# Fitting a nanobody to the helical face of a sporulation protein

The site on this Bacillaceae sporulation protein poses a problem of mixed chemistry. Its helices place nonpolar side chains among charged ones, so a binder must cover the oily patches without stripping water from charges it cannot pair.

Target sequence: MNQTLAYLREALANYADRHHAVAIHLYKKLRSKPYKNEEQFVRDLSQKEAAFLDRMLRQEMKYAKEEQDDVRIHHLNEIYEQLI

Starting nanobody (VHH): EVQLVESGGGLVQPGRSLTLSCAASGFTSSSYLSGWYRQAPGKQRELVAAISFFFIEYADSVKGRFTISRDNAKNSIYLQMNSLRPEDTALYYCAAYDNRLVDYYWGQGTQVTVSS

Predicted starting complex, target first:
């Protein structure tokens, strides 16, 4: 699993731990097969799943900006750019 | 330089309609998430409507009366406001999300006043 998808997995795990149903599903999907990169993963999303990721990634990048975590912003934004 | 320019505000009677427009310029790429916010005197700025590739979202107070739309060829978004009420009186701002900044660009606003 590449480093960008590893950051996505961590973010999804946090939302899954808070019982967000779409996050639980996405966390399981990400672990269900060996995705090579974020482009391949995003191609495998439904519209509902993409809408959830759009909102989650924007919130997580906001948190990372407040913490000055530029590496985390970069990786989450790589996924966000595949959605748009 | 990125610029957002709102237009279409004015003074109208309750029950009438207005269309707001927002033209964007100076972007190196098309904005993906855009929206309208409003601020009445003494209140916090609030979301009115947002449009992205995957969803459209409205504030509960405007659902069924307002419609957001986007014309990517003109790099513009619009807000059709029907059945206007005095409580819709506010300064209306256009906003566009820039994921590289993890922040929004804002216009200067257009005034909407709904009064008898």
């Amino acid at each position: 699993m590449n480093q960008t998808l590893a950051y996505l997995r961590e973010a999804l795990a946090n939302y899954a731990d808070r019982h967000h149903a779409v996050a639980i599903h996405l966390y399981k999907k990400l672990r269900s097969k060996p995705y090579k990169n974020e482009e391949q993963f995003v191609r495998d999303l439904s519209q509902k799943e993409a809408a959830f990721l759009d909102r989650m990634l924007r919130q997580e990048m906001k948190y990372a900006k407040e913490e000055q975590d530029d590496v985390r912003i970069h990786h989450l934004n790589e996924i966000y750019e595949q959605l748009i | 330089e990125v610029q957002l320019v709102e237009s279409g505000g004015g003074l109208v009677q309750p029950g009438r309609s207005l269309t707001l427009s927002c033209a964007a310029s100076g972007f190196t790429s098309s904005s993906y998430l855009s929206g309208w916010y409003r601020q009445a005197p003494g209140k916090q700025r609030e979301l009115v409507a947002a449009i992205s590739f995957f969803f459209i979202e409205y504030a509960d107070s405007v659902k069924g009366r307002f419609t957001i739309s986007r014309d990517n060829a003109k790099n513009s978004i619009y807000l059709q406001m029907n059945s206007l009420r005095p409580e819709d009186t506010a300064l209306y701002y256009c906003a566009a999300y820039d994921n590289r900044l993890v922040d929004y660009y804002w216009g200067q606003g257009t005034q909407v006043t709904v009064s008898s």

All structures and outcomes here came from computation, and none was measured in the lab. Residues are numbered sequentially along each chain, not by an antibody scheme. The binder approached through its three variable loops, CDR1 to CDR3, and each design was made from the running best and compared with it.

## 1. Phe54Leu

In CDR2, Phe54 lay against the target's Ala50, Ala51, Asp54 and Leu83. With leucine there, the design ranked far better and became the running best. Leu54 retained Ala50 and Asp54, and its backbone hydrogen-bonded to target Gln47, while binder Phe55 reached Ala51. A smaller side chain may have let the loop settle more comfortably.

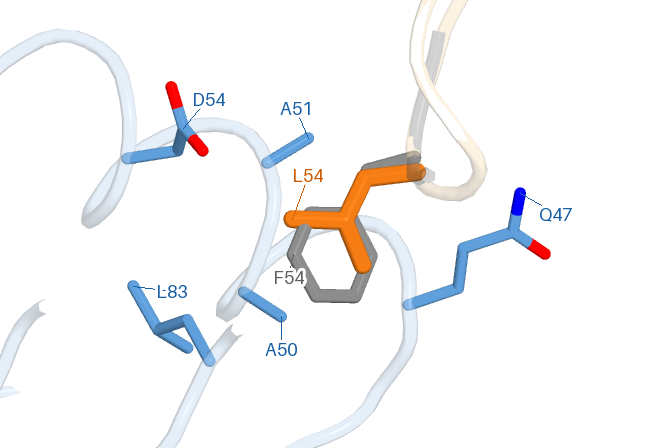
Phe54Leu, with the old side chain gray, the new one orange, and target Gln47, Ala50, Ala51, Asp54 and Leu83 blue. Dashes in these pictures mark polar contacts in a single prediction; the text counts only contacts that most of the models share.

## 2. Tyr97Trp

Tryptophan replaced the CDR3 tyrosine that rested on target Arg58 and Tyr80. Predicted binding was far weaker. The larger ring kept those partners and added target Lys62, while binder Asp103 switched its salt bridge from Lys65 to Lys62. The added bulk probably disturbed the surrounding fit.

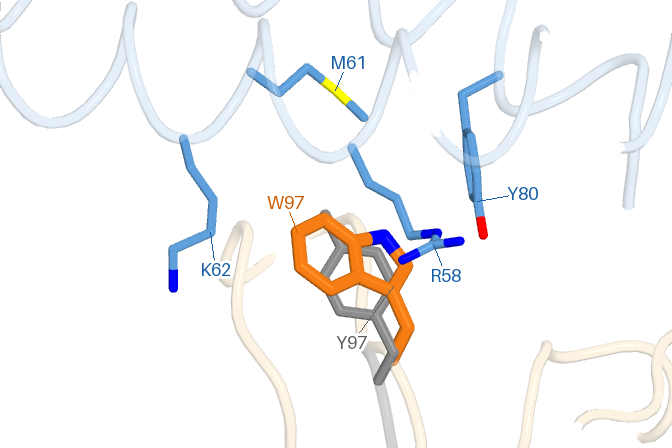
Tyr97Trp with target Arg58, Met61, Lys62 and Tyr80.

## 3. Leu54Val

Binder Leu54, which contacted target Gln47, Ala50 and Asp54, was shortened to valine. The design ranked worse. Val54 only grazed target Gln47 and Leu83, and the backbone hydrogen bond disappeared. Valine branches close to the backbone and may have lacked the necessary reach.

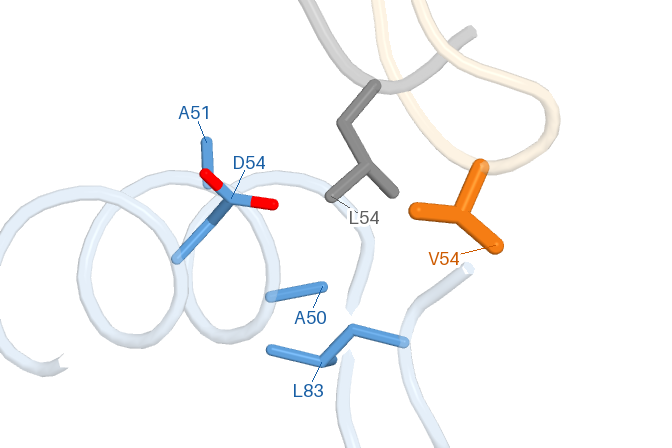
Leu54Val with target Ala50, Ala51, Asp54 and Leu83.

## 4. Ser31Asn

Ser31 in CDR1 had no consistent partner on the target. Changing it to asparagine was predicted to destabilize the complex greatly. Asn31 found no partner either, but binder Leu33, Leu54 and Val102 lost their respective contacts with target Arg58, Gln47 and Lys65. The effect appeared indirect, and its cause was unclear.

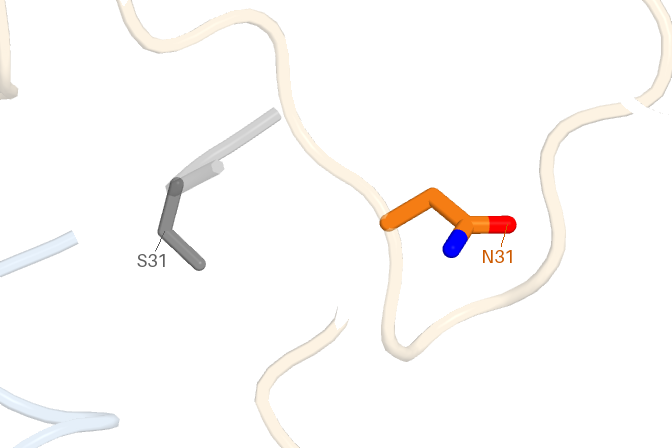
Ser31Asn, with the old binder superimposed on the new pose and no target residue near enough to draw.

## 5. Asn99Arg

Asn99 in CDR3 hydrogen-bonded to target Asn77 and Glu81 and leaned on Tyr80. The arginine variant ranked far worse and could not be placed reliably on the target. Although arginine might pair with glutamate, its length probably did not suit a space fitted to a compact amide.

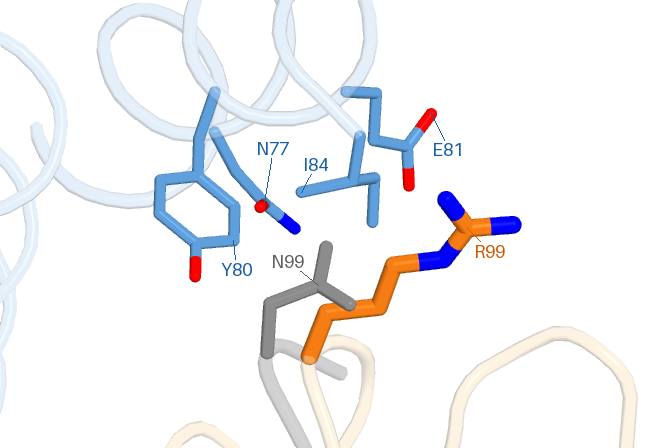
Asn99Arg overlaid on the earlier pose, with target Asn77, Tyr80, Glu81 and Ile84.

## 6. Ser29Val

Valine was substituted for Ser29, a CDR1 residue without lasting target contact. Predicted binding was stronger, and the change was carried forward. Val29 also stayed off the target, but binder Phe55 gained contact with target Ala50, and binder Tyr97 with Met61. Hydrogen bonds to target Gln47 and Glu81 and the salt bridge to Lys65 were lost. This mixed exchange did not clearly explain the gain.

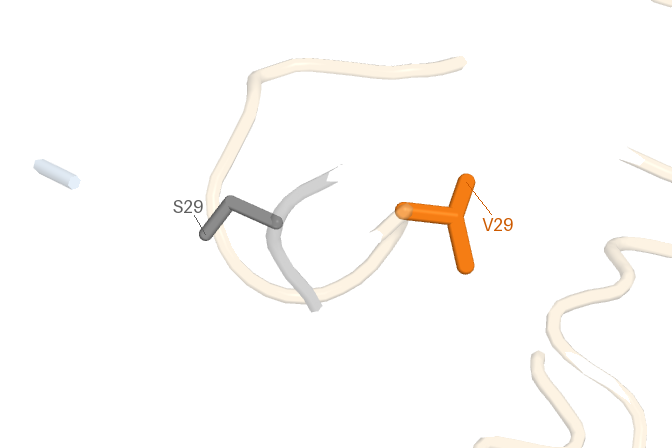
Ser29Val, with no target residue near enough to draw.

## 7. Tyr97Asp

Binder Tyr97, now lying across target Arg58, Met61 and Tyr80, became aspartate. The design ranked far worse, and no dependable pose emerged. Possible attraction to Arg58 apparently could not replace the ring's packing. Together with the tryptophan result, this suggested a need for an aromatic group of limited size.

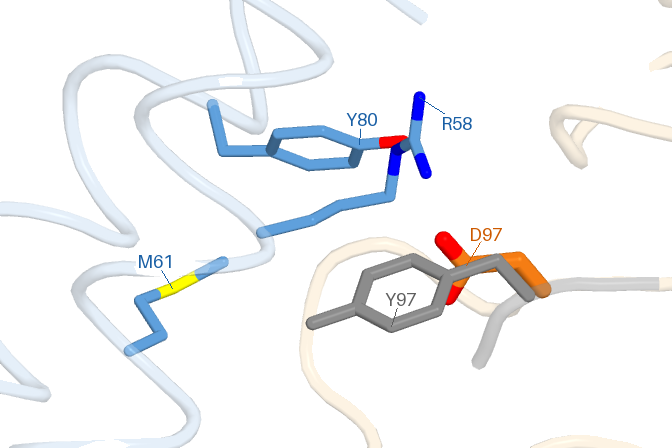
Tyr97Asp overlaid on the earlier pose, with target Arg58, Met61 and Tyr80.

## 8. Asp103Asn

Asp103 in CDR3 only brushed target Lys65 in the running best. Asparagine, similar in shape but neutral, made predicted binding far weaker and left the binder's placement uncertain. The negative charge may have mattered near the target's lysines even without a persistent salt bridge.

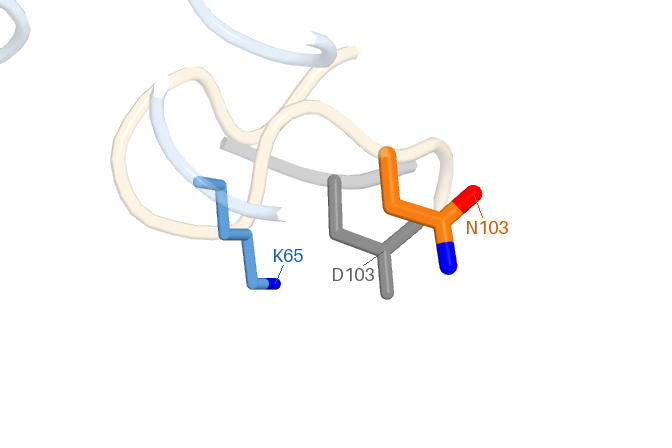
Asp103Asn overlaid on the earlier pose, with target Lys65.

## 9. Val102Thr

Val102 in CDR3 sat against target Met61 and Lys65, and threonine exchanged one of its methyl groups for a hydroxyl. The change was predicted to destabilize the complex severely, with no trustworthy arrangement found. Burying a hydroxyl against methionine and the hydrocarbon stem of lysine would plausibly cost hydration without repaying it.

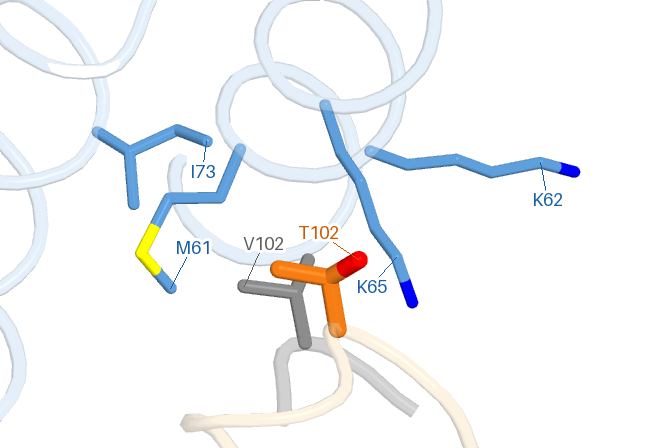
Val102Thr overlaid on the earlier pose, with target Met61, Lys62, Lys65 and Ile73.

## 10. Ser52Met

Ser52 in CDR2 made glancing contact with target Asp54, Leu83 and Ile84. With methionine, the design ranked far worse. Met52 pressed against target Tyr80, Leu83 and Ile84, but the binder shifted. Making room for the long side chain probably compromised the wider fit.

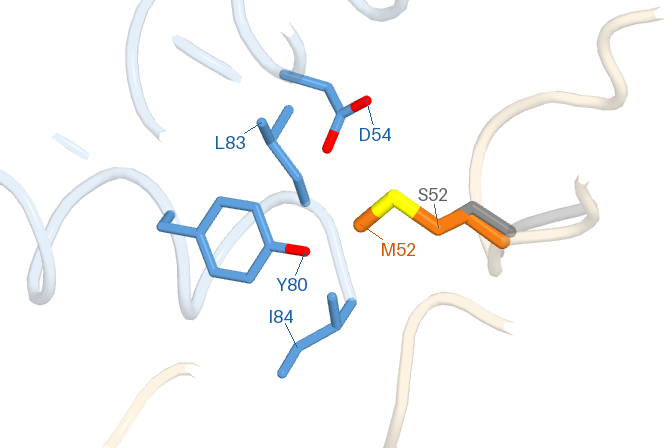
Ser52Met with target Asp54, Tyr80, Leu83 and Ile84.

## 11. Phe55Tyr

This change added a hydroxyl to the CDR2 ring covering target Ala50, Ala51 and Asp54. Predicted binding was weaker. Tyr55 hydrogen-bonded to target Asp54 and Arg58 and touched Arg55, but it left Ala50, and binder Tyr97 lost Met61. The new polar bonds, which compete with water, may not have offset the lost nonpolar packing.

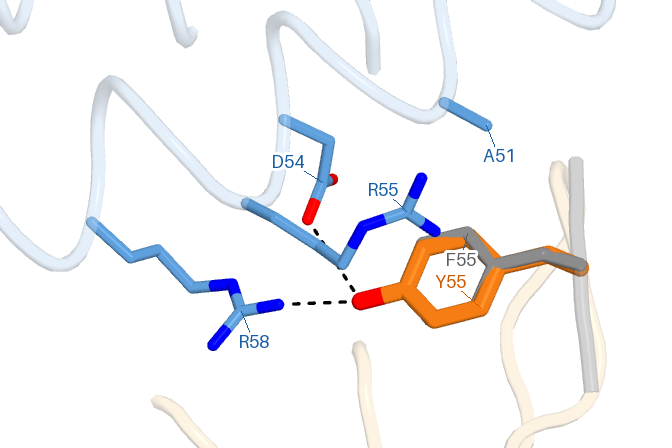
Phe55Tyr, with the old binder superimposed on the new pose, beside target Ala51, Asp54, Arg55 and Arg58.

## 12. Leu54Asn

Binder Leu54, by now resting on target Ala50 and Leu83, was changed to asparagine. The ranking hardly moved, and leucine stayed. Asn54 hydrogen-bonded to the backbone of Leu83, perhaps compensating for lost packing. Asparagine resembles leucine in outline, unlike phenylalanine or valine, so shape seemed more important here than hydrophobicity.

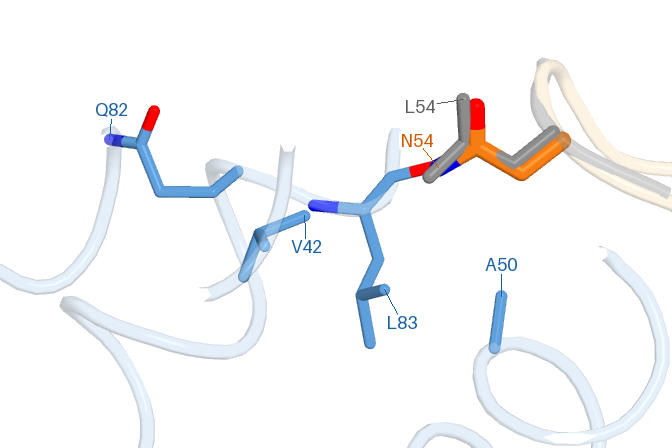
Leu54Asn with target Val42, Ala50, Gln82 and Leu83.

## 13. Glu57Trp

Glu57 in CDR2 formed a salt bridge with target Arg55. Tryptophan left predicted binding about the same and was not kept. Trp57 merely skimmed target Ala51 and Arg55, while binder Leu33 gained contact with target Asp54. The salt bridge probably contributed little on balance.

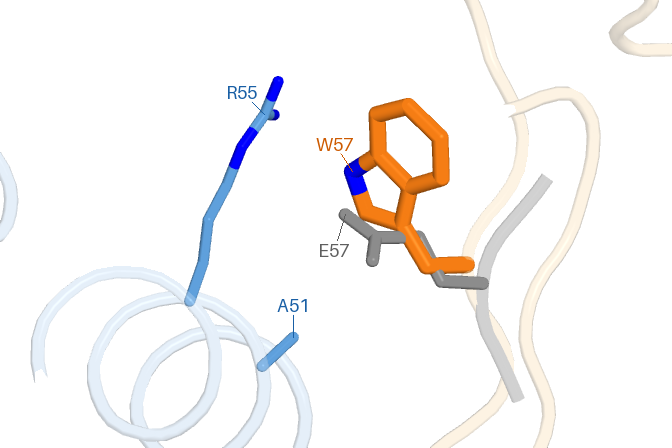
Glu57Trp with target Ala51 and Arg55.

## 14. Leu101Gly

Glycine replaced Leu101, a CDR3 residue whose backbone hydrogen-bonded to target Lys65. The design ranked far worse, and its pose was unresolved. Glycine can make the same backbone bond, so the penalty may have come from a more flexible loop.

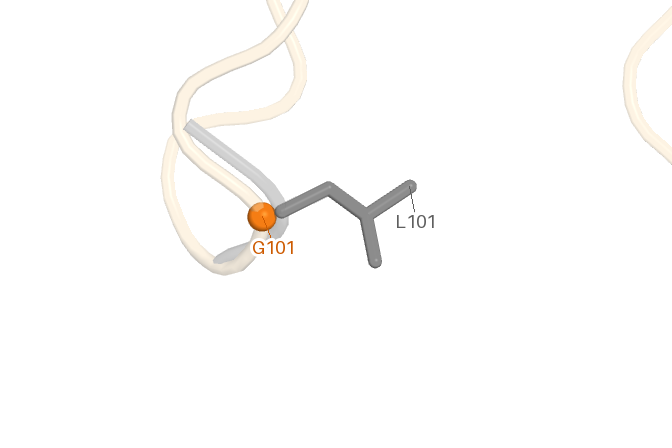
Leu101Gly overlaid on the earlier pose, with no target residue near enough to draw.

## 15. Phe55Leu

Binder Phe55, spanning target Ala50, Ala51 and Asp54, became leucine. This was predicted to destabilize the complex. Leu55 held Ala51 and Asp54, but both it and binder Leu54 lost Ala50. As with tyrosine, poorer coverage of that alanine was a plausible cause.

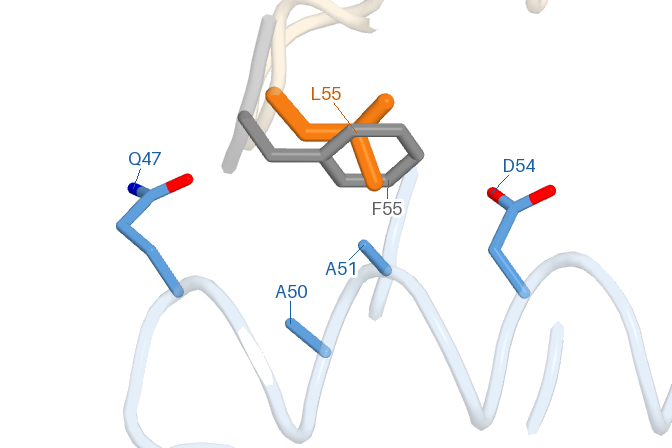
Phe55Leu with target Gln47, Ala50, Ala51 and Asp54.

## 16. Phe53Arg

Phe53 in CDR2 lay against Ile84, the last residue of the target chain. The arginine variant ranked better and became the running best. Arg53 preserved that packing and added hydrogen bonds to the backbone of target Gln82 and Ile84. Arginine likely suited this spot because its stem can cover nonpolar surface while its charged tip binds exposed backbone oxygens.

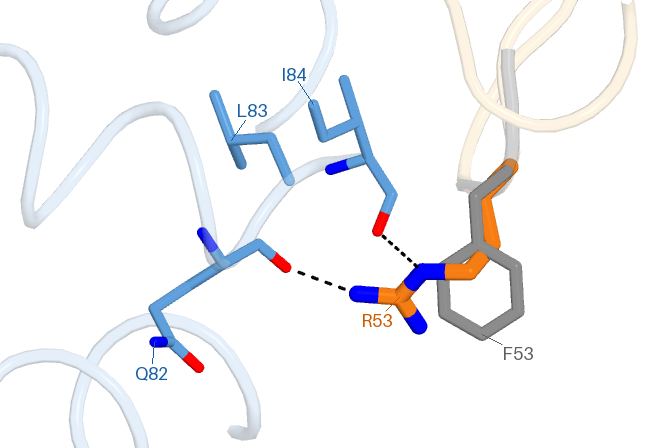
Phe53Arg with target Gln82, Leu83 and Ile84.

## 17. Leu33Ile

Leu33 in CDR1, which leaned on target Arg58, was exchanged for its isomer isoleucine. Predicted binding weakened. Ile33 made only marginal contact with target Asp54, Arg58, Tyr80 and Leu83. Moving the branch toward the backbone probably spoiled the fit against Arg58.

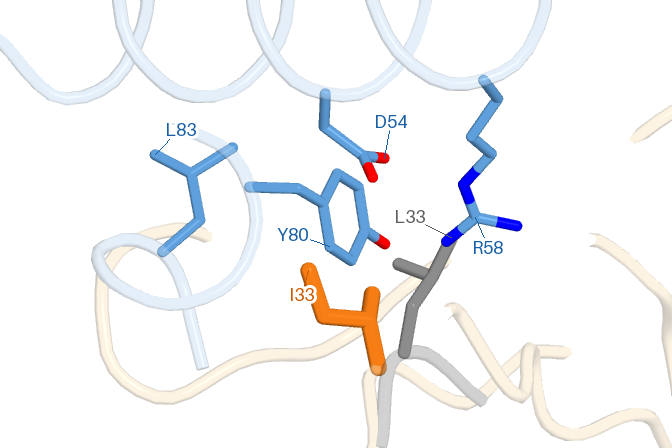
Leu33Ile with target Asp54, Arg58, Tyr80 and Leu83.

## 18. Ser31Leu

Binder Ser31, now just within reach of target Ile84, became leucine. The design ranked about the same, so serine remained. Leu31 touched Ile84 just as lightly, apparently burying little extra surface. The contacts did not explain why leucine was tolerated here when asparagine had not been.

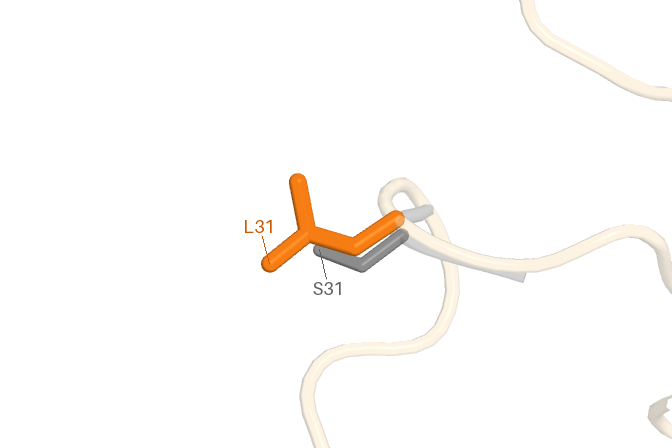
Ser31Leu, with no target residue near enough to draw.

## The best design and what the target wants

The best design overall carried Ser29Val/Phe53Arg/Phe54Leu. It ranked far better than the start, and its interface was predicted with confidence.

Final sequence: EVQLVESGGGLVQPGRSLTLSCAASGFTVSSYLSGWYRQAPGKQRELVAAISRLFIEYADSVKGRFTISRDNAKNSIYLQMNSLRPEDTALYYCAAYDNRLVDYYWGQGTQVTVSS

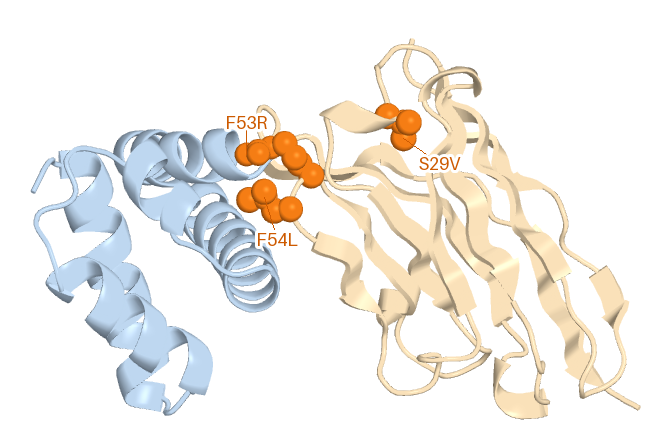
The final complex, with the target pale blue, the binder pale orange and the side chains changed by Ser29Val/Phe53Arg/Phe54Leu as orange spheres.

The predictions favor a closely fitted CDR3. That means tyrosine at 97 across target Arg58, Met61 and Tyr80, a compact amide at 99 for target Asn77 and Glu81, and nonpolar valine at 102 against target Met61 and Lys65. They also favor retaining the binder's Leu101 and its negative charge at 103.

In CDR2, they favor a small residue at 52, arginine at 53 for the target's chain end, a leucine-shaped side chain at 54 and phenylalanine at 55 over target Ala50 and Ala51. Position 57 appears more forgiving. In CDR1, they favor leucine at 33 against target Arg58 and, for less clear reasons, valine at 29.

The changes to avoid in the binder are extra bulk at 52, 54, 97 or 99, branching near the backbone at 33 or 54, added hydroxyls at 55 or 102, aspartate at 97, glycine at 101 and asparagine at 31. On this surface, new contacts alone did not ensure stronger predicted binding.